# Replacing side chains in a minibinder for an Anaeroplasma dehydratase

The target was 3-hydroxyacyl-[acyl-carrier-protein] dehydratase from Anaeroplasma, an enzyme of fatty acid synthesis.

Target sequence: MLYNKEDIKRIIPHREPMLLLDEILEVNVLEDGNIIVKGKKTFTGEEDFFKGHFPNLPVVPGVLVLEAIAQTGAVYCLSLEENKGKNVFLVGADNIKWRRSILPKEEVYITITQGRVRHGLGKAHGEAYVDGCLACQADLVVAIR

Starting 85-residue minibinder: SEEEEKEFNAKMKQRIKTLKKEIPKIFEKGLSMKERKRKMRVAEAKVRVLNLAKKRMSPSVKKELKKAKKQLKKARKELKRRQKQ

The two are predicted to dock like this:
């Protein structure tokens, strides 16, 4: 574990009920120079959105899985000195697939691979896994400003 | 836990050791300047990523990181020298 929740809160501005990340497990540099960030989130089932999503069938909203993926990349971006005091905005998403539902108490493992940020824009590929199976994938465009 | 901290520091030490071995490879014979610049950027990114973990590192692992950073700084200077030729 590289960062716990308190470390994450020192780096990104997100707070409950929209802090959708429990841990950063590791950050590495790939052979091509891209950065891979690994995060973890477990939704408890007590979050208020489960009241409406869905009554009598608690399922993590797919858009919040996408947000959790984006927050994982944001921890790396905002941990860099040159980005101190800035925010990360999700400005595009492509090739989004939700391949299974995510239920309360399931451990969600997130990976996001990201290249260099150019002119305040960055591209990334994110994935979320439950029980070793791909649950969500997306290509993201983020703005740091 | 003590066991998690031990495993963390062993992992960091190995990553630093690998980085220190990679830095001289920037200057291998037969590389283009473009390839050397790419290897330099990768090494610099690895230092930045290792710095994210610095607060959790043991004193001995911090010392090894400092040595790797000095080695990389020398490599950056040498690359700039060759670029001017």
């Amino acid at each position: 574990m590289l960062y716990n929740k308190e470390d994450i809160k020192r780096i990104i501005p997100h707070r409950e009920p929209m802090l959708l990340l429990d841990e950063i497990l590791e950050v590495n540099v790939l052979e091509d120079g891209n950065i891979i960030v690994k995060g973890k989130k477990t939704f408890t089932g007590e979050e208020d959105f489960f009241k409406g999503h869905f009554p009598n069938l608690p399922v993590v909203p797919g858009v919040l899985v996408l947000e959790a993926i984006a927050q994982t990349g944001a921890v790396y971006c905002l941990s860099l000195e040159e980005n101190k005091g800035k925010n990360v905005f999700l400005v595009g998403a492509d090739n989004i697939k939700w391949r299974r539902s995510i239920l309360p108490k399931e451990e969600v493992y997130i990976t996001i691979t990201q290249g260099r940020v150019r002119h305040g824009l960055g591209k990334a590929h994110g994935e979320a896994y439950v029980d070793g199976c791909l649950a969500c994938q997306a290509d993201l465009v983020v703005a740091i400003r | 836990s003590e066991e998690e901290e031990k495993e963390f520091n062993a992992k960091m030490k190995q990553r630093i050791k690998t980085l220190k071995k990679e830095i001289p490879k920037i200057f291998e014979k037969g590389l283009s300047m473009k390839e050397r610049k790419r290897k330099m950027r990768v090494a610099e990114a690895k230092v930045r990523v290792l710095n994210l973990a610095k607060k959790r590192m043991s004193p001995s692992v911090k010392k090894e990181l400092k040595k790797a950073k000095k080695q990389l700084k020398k490599a950056r200077k040498e690359l700039k020298r060759r670029q001017k030729q």

The site on the target included a strand carrying V27, N28 and V29, the acidic turn at E31 and D32, the N-terminal residues M1 to Y3, and a helix bearing Y76. Every structure and outcome here was computed, and none was measured. Each mutant was built on the best design so far, called the template.

## E3->K and R48->K

Binder E3, in helix 1, had no lasting target contact, while R48, in helix 2, formed a salt bridge with target E82. The binder bearing both replacements was predicted to perform like the template, which was retained. K48 kept the bridge, suggesting that either positive side chain could serve.

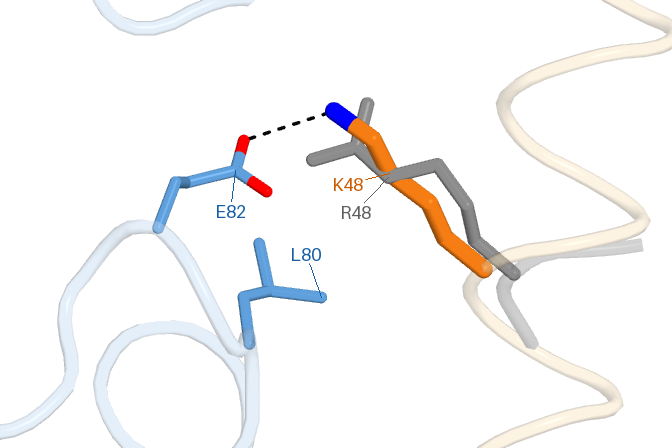
R48->K beside target L80 and E82, with the old side chain gray, the new one orange and target residues blue. Dashes in these pictures mark polar contacts in a single prediction; the text follows the consensus of the predictions, so the two can differ.

## K46->M and L52->Q

In binder helix 2, K46 rested on target V29, while L52 lay against target V27 and Y76 and made a backbone hydrogen bond to Y3. The predicted consequence was greatly weakened binding. No reliable binding geometry emerged. Polar glutamine may have suited the hydrophobic patch poorly, though M46 could also have contributed.

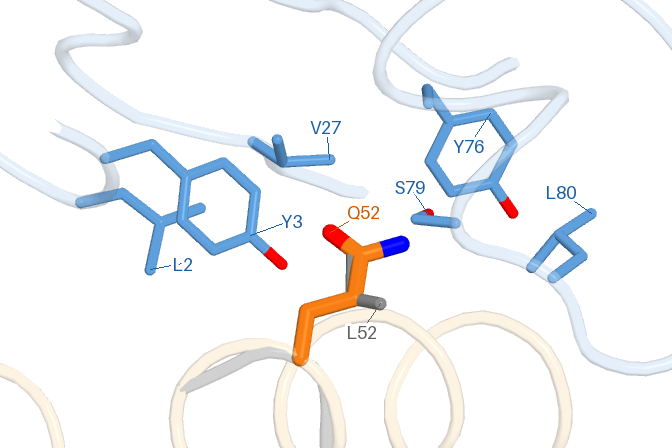
L52->Q overlaid on the template's pose, with target L2, Y3, V27 and Y76.

## R15->Y and R48->A

Binder R15, in helix 1, hydrogen-bonded to target N28 and the backbone of V27, and binder R48 paired with target E82. Against the template, this mutant was computed to be far worse. Its placement was uncertain, plausibly because two polar anchors went at once.

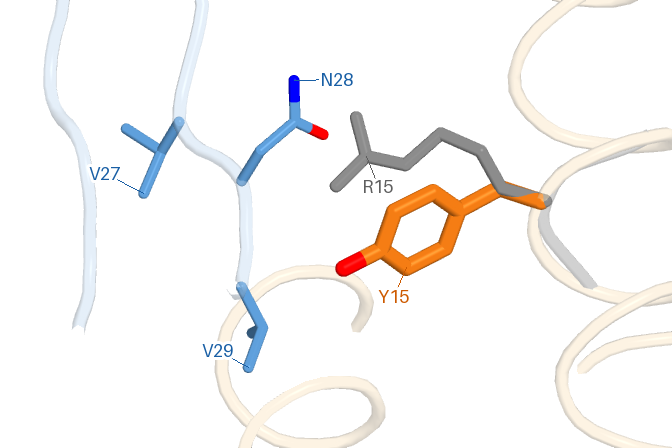
R15->Y overlaid on the template's pose, with target V27, N28 and V29.

## R38->L, R41->K and K46->R

Along binder helix 2, R38 had no regular partner, R41 sat near the similarly charged target R116, and K46 touched target V29. When introduced together, these replacements severely impaired predicted binding. The model settled on no clear complex, and the old contacts did not explain so large a loss.

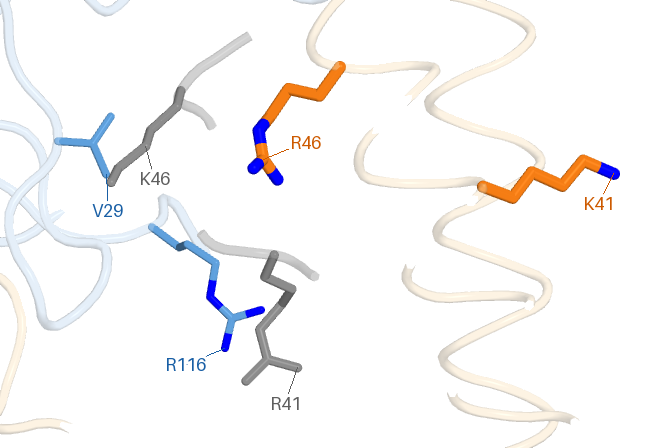
K46->R and R41->K overlaid on the template's pose, with target V29 and R116.

## V42->I, A53->G and K54->W

In the same helix, V42 grazed target V29 through G33, A53 brushed target L2, and K54 made no lasting contact. The binder bearing these replacements outperformed the template in prediction and took its place. I42 packed against target G33, while G53 still only brushed L2 and W54 had no partner. Isoleucine's extra carbon may have closed a gap, although it was not tested alone.

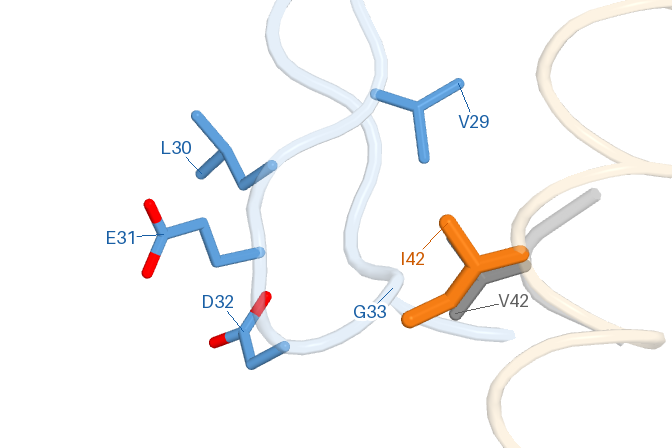
V42->I beside target V29 through G33.

## K11->E and L52->H

In the new template, K11 in helix 1 formed a salt bridge with target E26, and L52 touched target L2 as well as its earlier partners. The modelled consequence was much weaker binding, with no dependable placement. Glutamate could have repelled E26, and histidine was perhaps too polar for leucine's site.

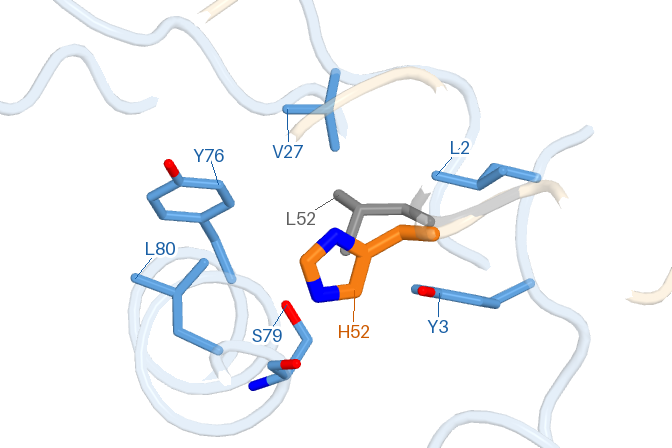
L52->H overlaid on the template's pose, with target L2, Y3, V27 and Y76.

## K11->R and I42->V

Binder K11 paired with target E26, and I42 sat against target G33. Compared with the template, the prediction was worse. R11 held no lasting contact, and V42 merely skimmed the target's turn. The lost bridge, the looser packing or both could have been responsible.

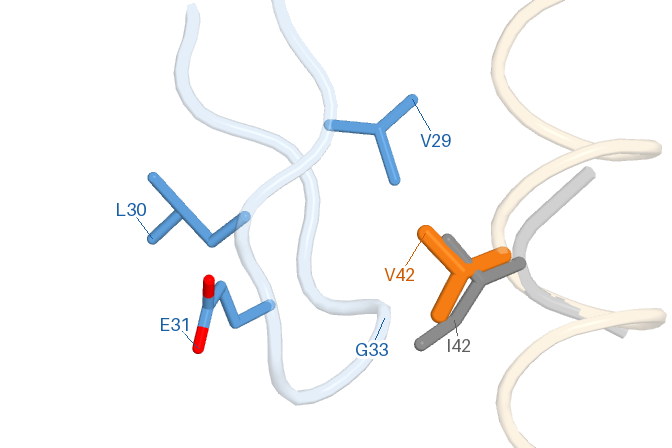
I42->V beside target V29, L30, E31 and G33.

## K46->L and L52->Y

Binder K46 leaned on target V29, and L52 nestled among target L2, V27 and Y76. Introducing this pair sharply impaired predicted binding and left the complex ill defined. Tyrosine may have been too bulky, or branched leucine a poor substitute for flexible lysine.

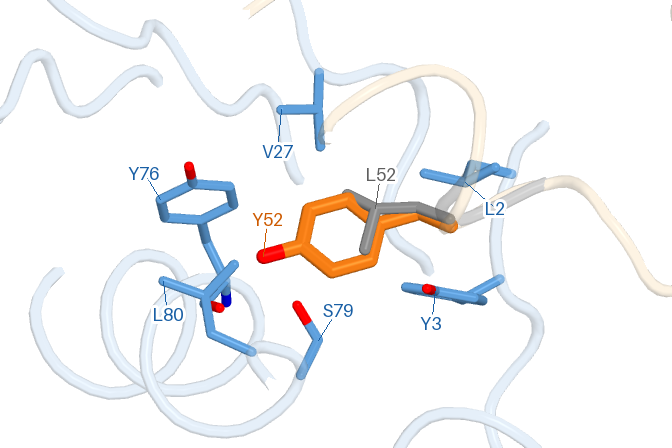
L52->Y overlaid on the template's pose, with target L2, Y3, V27 and Y76.

## L52->F and R56->F

Binder L52 occupied that same patch, and R56, a turn further along, hydrogen-bonded to the backbone of target M1. The binder bearing both phenylalanines was predicted to fall far short of the template. It could not be placed with confidence. Phenylalanine's side chain could not supply arginine's hydrogen bond, and a rigid ring may have fitted poorly at 52.

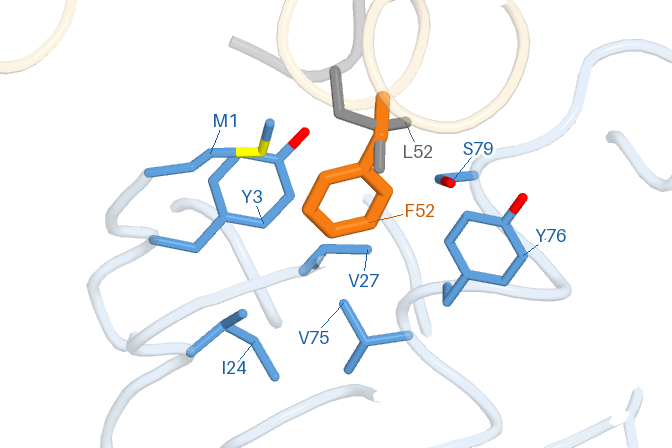
L52->F with target M1, Y3, V27, Y76 and S79.

## K46->D and L52->M

Binder K46 contacted target V29, while L52 packed against target L2, V27 and Y76. The computed consequence was weakened binding. M52 kept leucine's contacts and added packing on target Y3 and S79, and D46 still touched V29. Elsewhere, however, binder R15 lost its bond to target N28, and I42 its packing on G33. Aspartate's charge near the acidic turn may have shifted the binder.

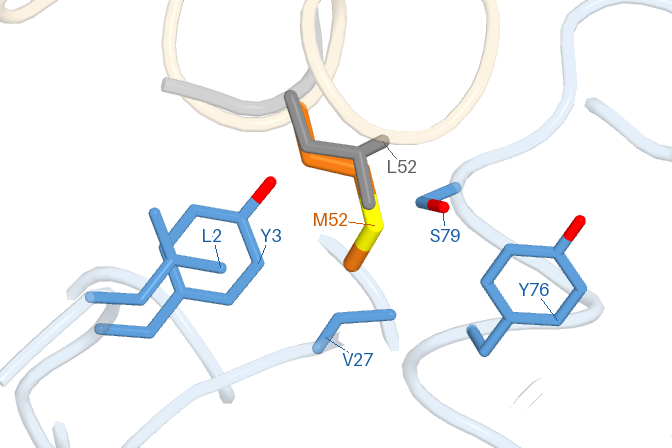
L52->M among target L2, Y3, V27, Y76 and S79.

## F8->Q, R38->Y and G53->H

Binder F8, in helix 1, packed against target L2, which G53 brushed, and R38 in this template hydrogen-bonded to the backbone of target E31. Relative to the template, the mutant was predicted to be far worse. No trustworthy arrangement emerged. Lost hydrophobic packing, a lost hydrogen bond and crowding at 53 were all possible causes.

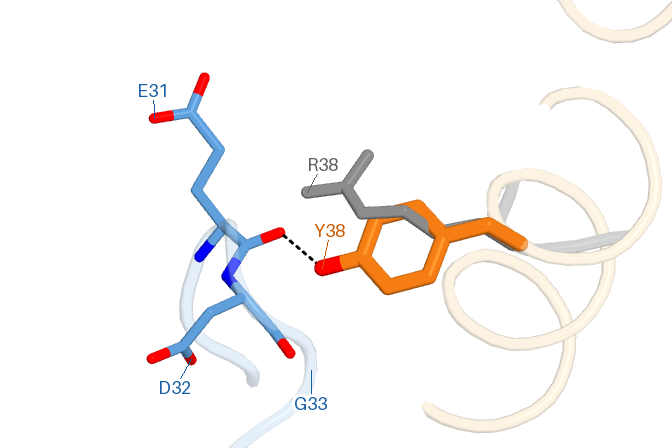
R38->Y with target E31, D32 and G33.

## R38->K and L72->V

Binder R38 reached the backbone of target E31, whereas L72, in helix 3, had no regular target contact. Once introduced, these replacements improved predicted binding, and both were carried forward. K38 lay against target D32, where a positive charge plausibly suited the acidic turn. V72 gained no contact, though an indirect effect remained possible.

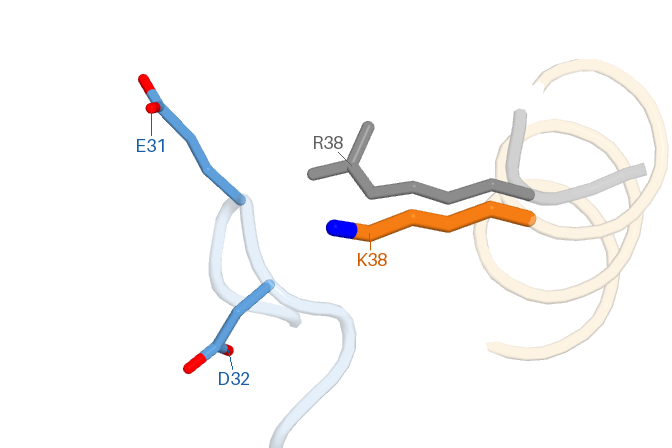
R38->K beside target E31 and D32.

## R15->V and R41->K

Binder R15 hydrogen-bonded to target V27 and N28, and R41 lay near target R116. The binder bearing this pair was predicted to underperform the template by a wide margin. K41 still faced a like charge, while V15 lost steady contact. Short, nonpolar valine was therefore the likelier cause.

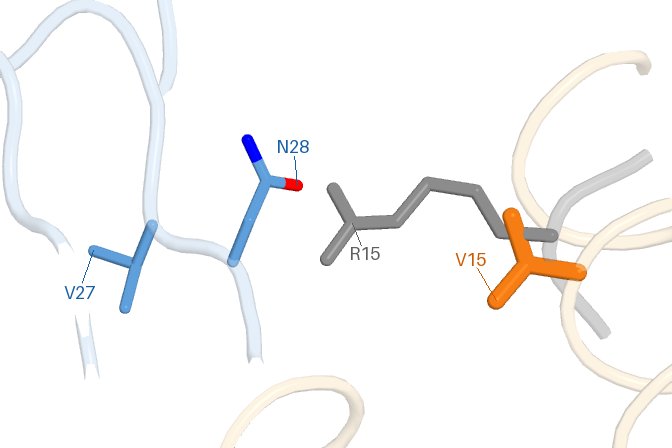
R15->V beside target V27 and N28.

## L52->M and K55->R

Binder L52 sat among target L2, V27 and Y76, while nearby K55 had no consistent partner. The predicted consequence was strengthened binding, and this mutant became the template. M52 again added packing on target Y3 and S79, R55 packed against target R10 despite their like charges, and binder R48 gained contact with target L80. Flexible methionine probably filled the patch more fully, which pointed to D46 as the earlier problem, though R55 could have shared the credit.

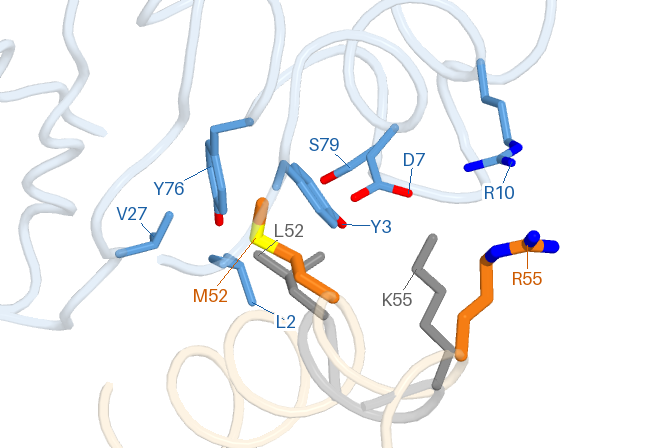
L52->M and K55->R with target L2, Y3, R10, V27, Y76 and S79.

## K38->E and I42->F

Binder K38 and I42 rested on target D32 and G33, respectively. Set against the template, the computed result was far worse. E38 lost contact, probably repelled by the acidic turn. F42 packed against target V29 instead, perhaps being too large to fit beside G33.

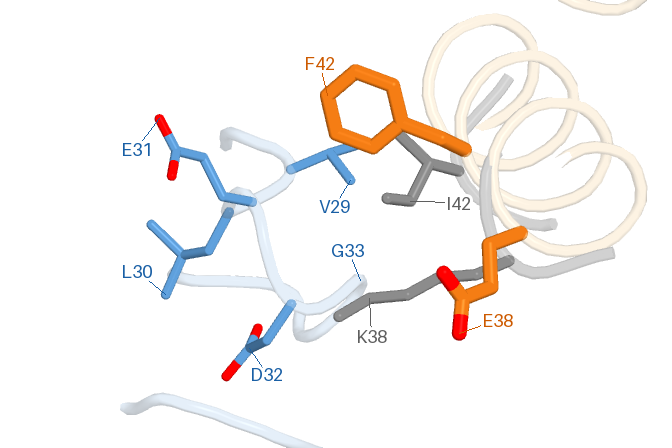
I42->F and K38->E beside target V29 through G33.

## A45->P and M52->P

Binder A45 touched target V29, and M52 covered the patch around target Y76 and made a backbone hydrogen bond to Y3. Introducing the prolines greatly impaired predicted binding. No convincing complex formed, most likely because proline, which lacks a backbone NH, disrupted helix 2.

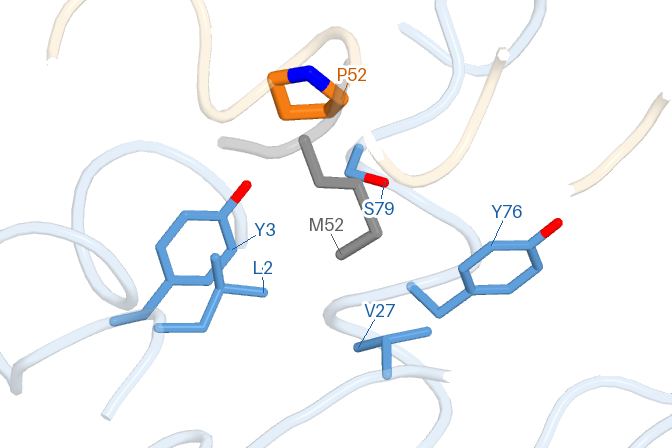
M52->P overlaid on the template's pose, with target L2, Y3, V27, Y76 and S79.

## What the predictions favored

The best design carried R38->K, V42->I, L52->M, A53->G, K54->W, K55->R and L72->V. It was predicted to bind far better than the start, with a confidently modelled interface.

Final sequence: SEEEEKEFNAKMKQRIKTLKKEIPKIFEKGLSMKERKKKMRIAEAKVRVLNMGWRRMSPSVKKELKKAKKQVKKARKELKRRQKQ

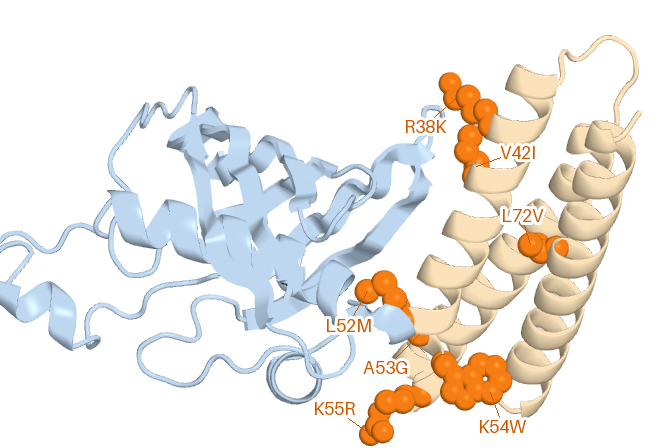
The final complex, with the target pale blue, the binder pale orange and side chains that differ from the start as orange spheres.

The predictions favored an unbroken helix 2 with a nonaromatic, hydrophobic face: I42 on target G33, A45 on V29, V49 on V27 and V29, and M52 among L2, Y3, V27, Y76 and S79. From helix 1, F8 added packing on target L2.

Around that core they favored long, positive side chains: R15 hydrogen-bonding to target V27 and N28, K38 against D32, K46 on V29, R48 on L80, R55 on R10, and R56 reaching the backbone of M1. Lysine was also tolerated at 48 in the starting design.

Because replacements always came in groups, the things to avoid were inferences. Designs fared poorly in prediction with rings or glutamine at binder position 52, phenylalanine at 42, acidic residues at 11, 38 or 46, loss of R15, or prolines in helix 2.